Editing a minibinder against shikimate kinase

The starting design was a 68-residue helical minibinder, modelled against shikimate kinase from Sphaerobacteraceae. Nothing here was measured: every structure and every outcome is a computed prediction.

Target sequence: MRIAVVGVCASGKTTIVRALRQAGYDAYVVAQEHSIIPDLWRRSRPDHVVVLEADLETIRQRRGPAWPEWLYRTQCDRLADARANATVTIDTGALTVDETVRAILAAIESRE

Starting design: GGSSEEEAEELLELVREGIPDIKEIVKKLKKELSEKEQRKILKEVLEDFPPEYSDKVLNKVINRLLNQ

Backbone model:
């Protein structure tokens, strides 16, 4: 089972991928937020795509107040296809790592 | 050495294909932010490109992007 994890810069992709791998899943990051190819995430043929979100205020807390809004909006726009096809979309500003992992695994289990 | 230079060329090609507006992004960053912040943002942009590249490779690509 292959789980593609996508999201804007600083949404927590690397942390969640590490936690999913520790739980025994084949999880990996796709750089969808940087791609003009709307469905780049499909090229690795994942069984599930998971979208991690965070609002701009959260991104600025994590990366600094100067993080540009136009960059954030560009990244959000590039995630539109992944969001429309996501097994789950999670706001990582609202959840802990453990809560996020549990929500992902619950969504995957309900889709099997 | 040759392998880090080859990786930098590979990543630069991936960036130019994947972010064809990268020159405009860099131009906006230079207008609005200090060089330190520009490098920090570009590093975040580059770190999610597969495969994972070393900081040495990332810095080479950042230098090329900022100097074009």
């Amino acid at each position: 089972m292959r789980i593609a994890v996508v999201g804007v810069c600083a949404s927590g992709k690397t942390t969640i991928v590490r936690a999913l791998r520790q739980a025994g899943y084949d999880a990996y990051v796709v750089a969808q937020e940087h791609s003009i190819i709307p469905d780049l995430w499909r090229r690795s043929r994942p069984d599930h795509v998971v979208v991690l979100e965070a609002d701009l205020e959260t991104i600025r807390q994590r990366r600094g107040p100067a993080w540009p809004e136009w960059l954030y909006r560009t990244q959000c726009d590039r995630l539109a296809d992944a969001r429309a096809n996501a097994t789950v979309t999670i706001d990582t500003g609202a959840l802990t790592v453990d809560e996020t992992v549990r929500a992902i695994l619950a969504a995957i289990e309900s889709r099997e | 050495g040759g392998s880090s230079e080859e990786e930098a060329e590979e990543l630069l090609e991936l960036v130019r294909e994947g972010i064809p507006d990268i020159k405009e992004i860099v131009k906006k960053l230079k207008k609005e932010l200090s060089e330190k912040e520009q490098r920090k943002i570009l590093k975040e942009v580059l770190e999610d490109f597969p495969p994972e590249y070393s900081d040495k490779v990332l810095n080479k690509v950042i230098n090329r992007l900022l100097n074009q």

The binder met the target with a loop and two helices. In the loop, I19 lay against target H34, P20 rested on target I36, and D21 formed a salt bridge with target R78. Helix 2 gathered I25, K28 and L29 around target W70, to which binder E32 made a hydrogen bond.

Along helix 3, K40 hydrogen-bonded to the backbone of target R63, and I41 covered target W67 and P68. Binder E44 lay across target R63 and W67, pairing its charge with the arginine, while V45 and F49 met target H34. Binder D48 formed a salt bridge with target K13 but also sat near the like charge of target E33. Each new design was made from the best one so far, called the parent.

Design 1. Predicted effect on affinity, I25L with E44V: beneficial. Binder I25 had rested on target W70, whereas L25 only grazed W70 and L71. V44 kept the contact with target R63 and W67 but gave up the salt bridge, and binder K40 lost its hydrogen bond to the R63 backbone. A small nonpolar side chain may suit the surface formed by a tryptophan ring and an arginine's carbon chain, though neither edit was tested alone. Both were carried forward.

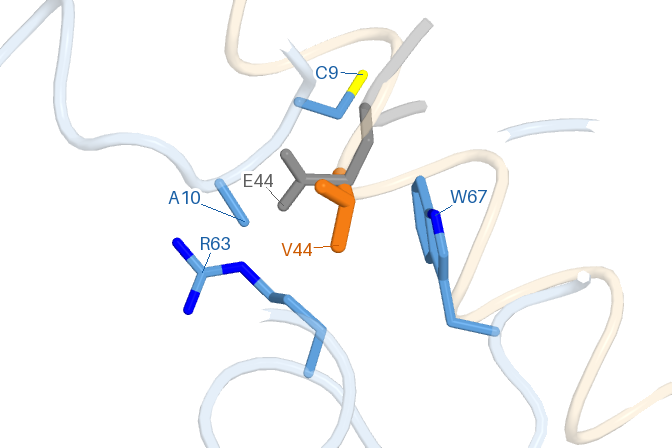
E44V beside target C9, A10, R63 and W67, with the old side chain in gray, the new one in orange and target residues in blue. Here and below, any dashes link polar atoms that lie close in one sampled model; the text follows the consensus of the predictions, so the two can differ.

Design 2. In the L33K variant, predicted recognition of the target was far poorer. Binder L33, in the loop after helix 2, had made only glancing contact with target A66 and P68. With lysine there, the binder could not be placed reliably on the target. So light an original contact does not explain so large a loss. The parent was kept.

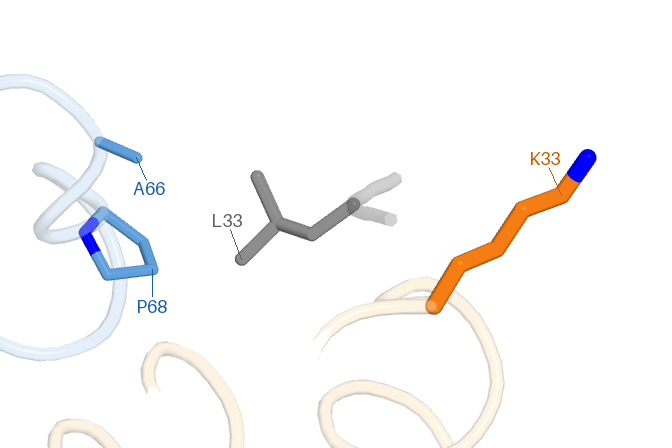
L33K near target A66 and P68, with the variant laid onto the parent's pose.

Design 3. The expected effect of E32N with L33A was weaker binding. In the parent, binder E32 both lay against target W70 and hydrogen-bonded to it, while L33 brushed target A66 and P68. The variant gave no dependable binding arrangement. Asparagine is shorter than glutamate and may have fallen short of the tryptophan, but its effect could not be separated from that of the alanine. Neither edit was kept.

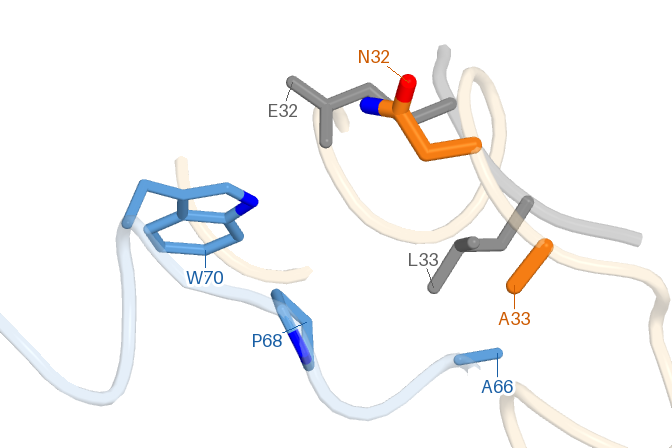
E32N and L33A with target A66, P68 and W70.

Design 4. Binding was computed for D21E with D48L, which hurt it badly. Both binder aspartates had formed salt bridges, D21 with target R78 and D48 with target K13. The variant's placement was too uncertain for new contacts to be read. Leucine would remove the repulsion from target E33, but it cannot pair with a lysine, and glutamate at 21 would push its charge one carbon farther out. Either change could have been costly, and the parent stayed.

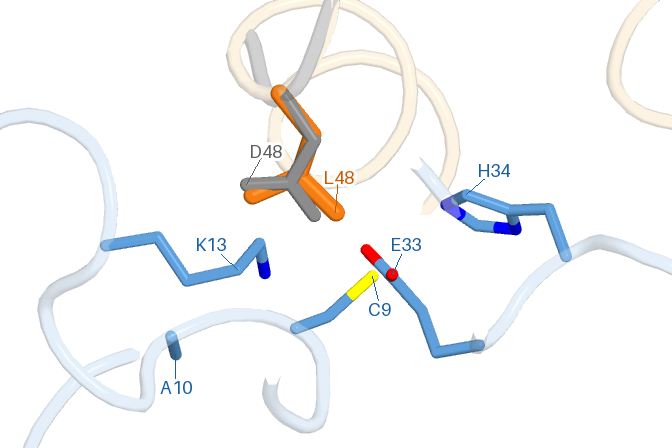
D48L among target C9, A10, K13, E33 and H34, with the variant laid onto the parent's pose.

Design 5. The P50A variant was a keeper, predicted to bind the target better. Neither proline nor alanine at this binder loop position made a lasting contact with the target. Elsewhere, binder D48 stopped packing against target K13, and a salt bridge between binder E52 and target R18 disappeared. These changes do not account for the gain. Proline restricts the backbone, so replacing it may have let the loop after helix 3 settle differently. This design became the parent.

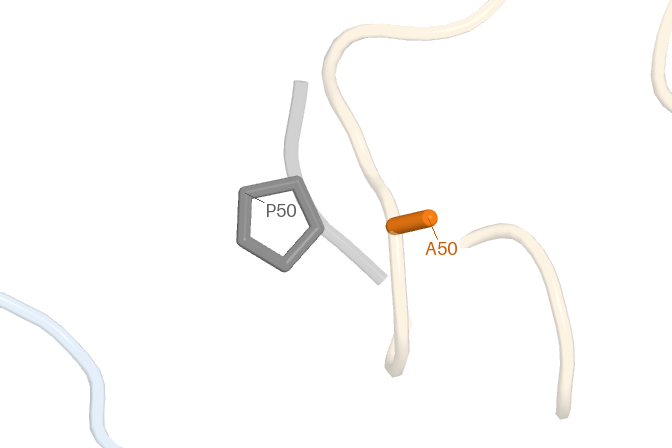
P50A, with the old binder laid onto the new pose and no target residue near enough to draw.

Design 6. Predicted effect on affinity, L33K with V44D: beneficial. Where binder L33 had only skimmed target A66, K33 hydrogen-bonded to its backbone and lay against target P68. Lysine suits such a spot chemically, with an amine for a backbone carbonyl and a carbon chain for a proline ring. D44 stayed against target R63 and W67 without gaining a salt bridge, and binder V45 lost contact with target H34. Since L33K alone had fared very poorly in design 2, its effect apparently depended on its surroundings, which now included A50 and D44. Both edits were carried forward.

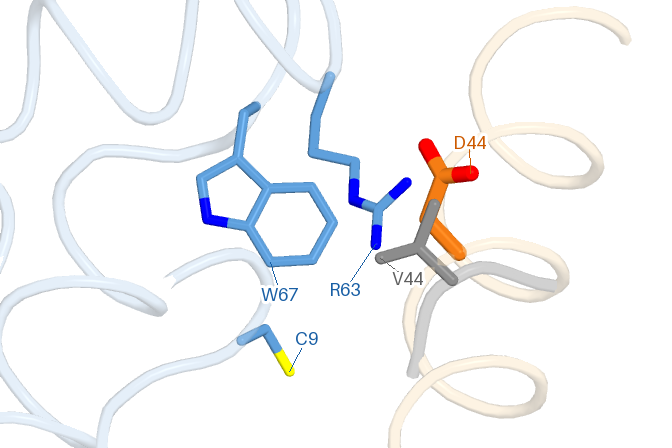
V44D with target C9, R63 and W67.

Design 7. In the variant with I19V and E37D, modelled recognition of the target was much poorer. Binder V19 still met target H34, and D37, in helix 3, rested on target A66 as E37 had. Each edit removed one carbon without changing partners, so the contacts offered no clear cause. A looser fit against the histidine was one possibility. Both edits were dropped.

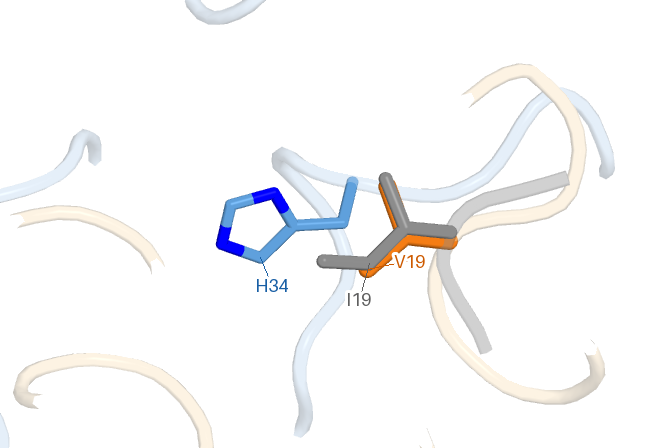
I19V with target H34.

Design 8. The expected effect of I19M with E32N was far weaker binding. Binder M19 kept the contact with target H34, although methionine is more flexible than the branched isoleucine. N32 lost the hydrogen bond to target W70 and hardly reached the ring. That fitted the idea from design 3 that asparagine is too short here, but the methionine may also have contributed. The parent was unchanged.

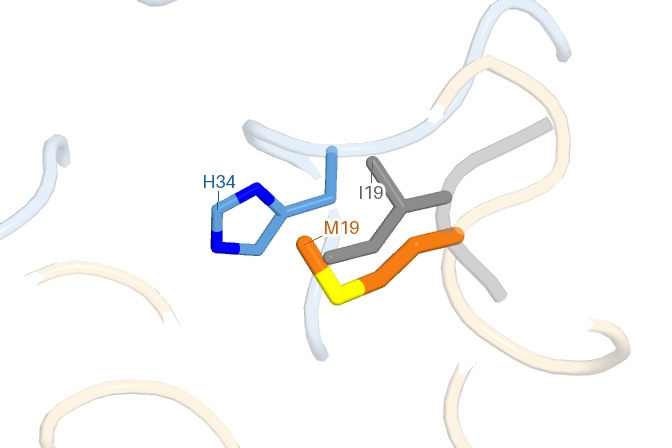
I19M with target H34.

Design 9. Binding was computed for D21E with D44N, which hurt it severely. In the parent, binder D21 paired with target R78, and D44 lay on target R63 and W67. No trustworthy model of the complex emerged for the variant. D21E had now appeared in two such designs, suggesting that the salt bridge favors the shorter acid, although another edit accompanied it each time. Neither edit was retained.

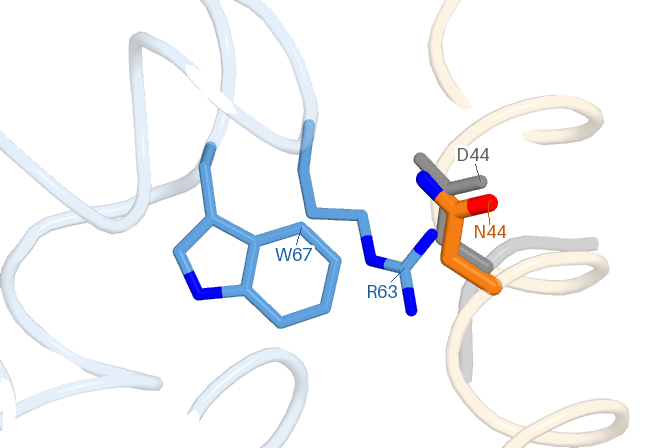
D44N with target R63 and W67.

Design 10. The I19S variant was one to drop, predicted to bind the target far worse. Binder I19 had packed against target H34, whereas serine made only faint contact with target H34 and R78. Binder I41 also lost its contact with target A66. This single edit isolated position 19, and the likely reason for the loss was that a small polar side chain cannot cover the histidine ring as isoleucine does.

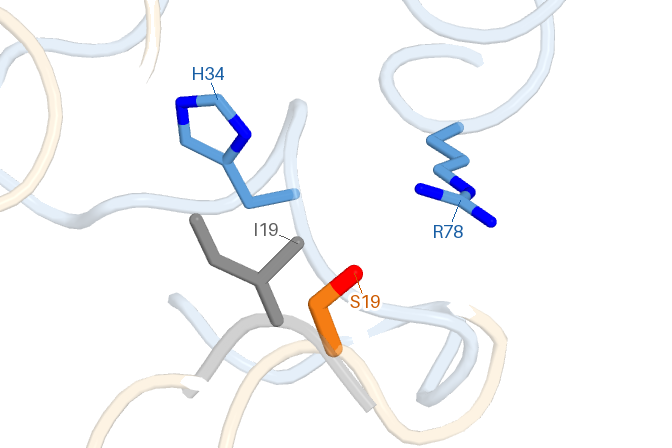
I19S with target H34 and R78.

Design 11. Predicted effect on affinity, L25M with E37Q: beneficial. By this stage binder L25 sat against target W70 and L71, and methionine did the same. Q37 likewise kept the contact with target A66. With the partners unchanged, the cause was uncertain. Methionine may have adapted well to the tryptophan, or a neutral amide may have been easier than a charge to hold against alanine. Both edits entered the parent.

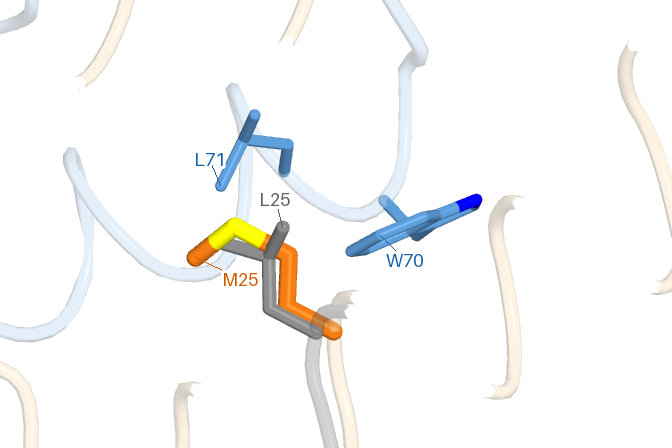
L25M with target W70 and L71.

Design 12. In the Q37K variant, predicted recognition of the target was poorer. Binder K37 still rested on target A66, and binder E32 gained packing against target W70, so no lost contact explained the result. Alanine offers no partner for a charge, which may be why neutral glutamine did better. The parent kept Q37.

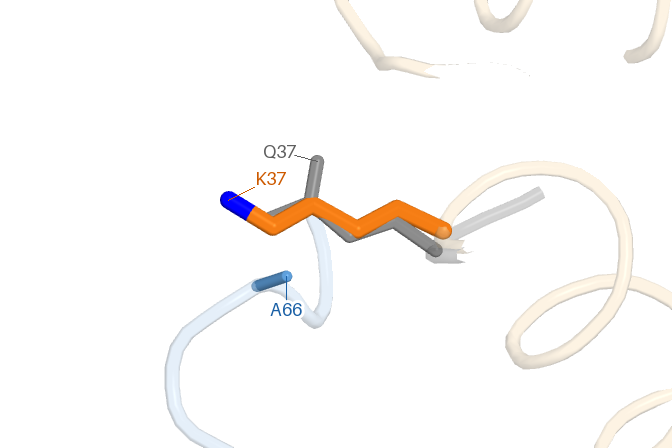
Q37K with target A66.

Design 13. The expected effect of M25I with D44V was stronger binding. Binder I25, the starting residue restored, lay on target W70 but gave up methionine's contact with target L71. V44 covered target R63 and W67 as aspartate had, and binder K40 again lost its hydrogen bond to the R63 backbone. Compact nonpolar side chains plausibly suited the two tryptophans. However, designs 1 and 6 had improved while replacing I25 and V44 respectively, so neither residue could be called better in every setting. Both edits were carried forward.

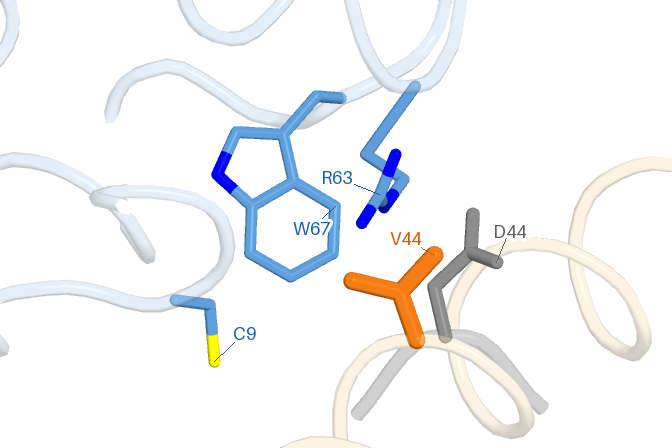
D44V with target C9, R63 and W67.

Design 14. Binding was computed for G18E with K40R, which hurt it greatly. Binder E18, like the glycine before it, only brushed target H34 and S35. K40 had been in slight contact with target R63 and G64, and R40 made a hydrogen bond to the R63 backbone. Meanwhile, binder D48 lost a hydrogen bond to target H34. Glycine at a helix end often adopts backbone angles that other residues resist, so replacing it may have disturbed the adjoining loop, though the two edits were not separated. The parent stayed.

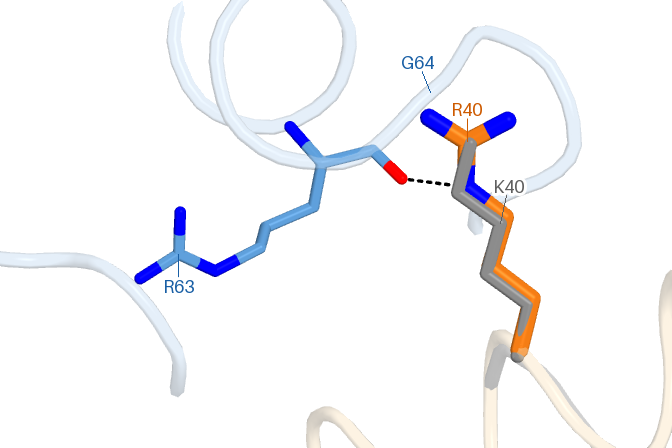
K40R with target R63 and G64.

Design 15. The variant with I19L and V44D was a drop, with much weaker predicted binding. Binder L19 still met target H34, D44 still met target R63 and W67, and K40 regained its hydrogen bond to the R63 backbone. Target H34, however, lost both its hydrogen bond with binder D48 and its packing with binder F49. Because D44 had been tolerated in earlier parents, suspicion fell on leucine's different branching beside H34, but this design could not prove it.

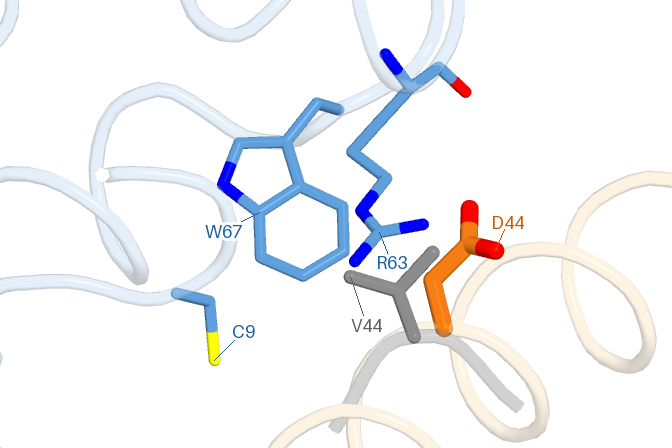
V44D with target C9, R63 and W67.

Design 16. Predicted effect on affinity, E32W with K33I: strongly detrimental. Binder E32 had packed against target W70 and hydrogen-bonded to it, whereas W32 found no stable partner. I33 could not replace lysine's hydrogen bond to the backbone of target A66 and merely grazed A66 and P68. Binder I41 also left A66, and D48 and F49 lost their contacts with target H34. Trading two polar contacts for nonpolar bulk seemed to have unsettled the wider interface. Both edits were discarded.

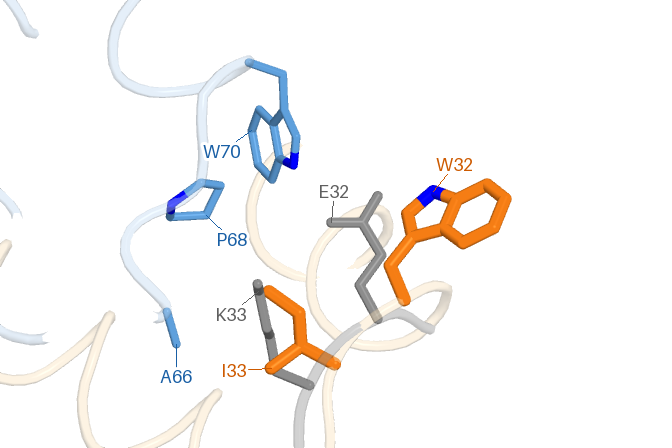
K33I and E32W with target A66, P68 and W70.

The best overall was design 13, which differed from the start by L33K, E37Q, E44V and P50A. It was predicted to bind far better than the starting design, and its interface was modelled with confidence.

Final design: GGSSEEEAEELLELVREGIPDIKEIVKKLKKEKSEKQQRKILKVVLEDFAPEYSDKVLNKVINRLLNQ

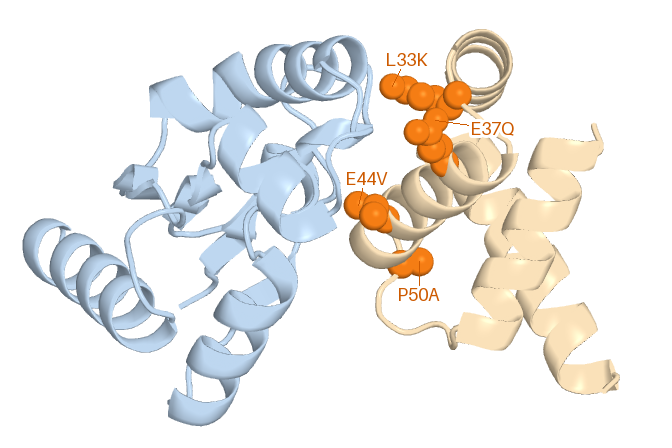
The whole final complex, with the target in pale blue, the binder in pale orange and side chains that differ from the start as orange spheres.

The predictions favor a binder that surrounds target H34, with I19 and F49 packed against it and D48 hydrogen-bonded to it. Isoleucine is the preferred side chain at binder position 19. Serine alone was very damaging, and designs carrying valine, methionine or leucine there also fell sharply, each alongside a second edit. Aspartates at binder positions 21 and 48 supply the salt bridges to target R78 and K13, and the paired edits that altered them fared badly.

Around target W70, the models favor packing from binder I25, K28 and L29, with a glutamate at 32 long enough to hydrogen-bond to the ring. Nonpolar I41, V44 and V45 cover target W67, although positions 25 and 44 both accepted more than one side chain. Beside target A66, the preferred residues are a neutral glutamine at 37 and a lysine at 33, the latter succeeding only in designs that also had alanine at 50, away from the interface.

The predictions argue against replacing binder I19 or putting lysine at 37 and, less directly, against lengthening D21 or replacing G18, E32 or D48. They also give no reason to chase a hydrogen bond to the backbone of target R63 at the expense of the contacts around target H34.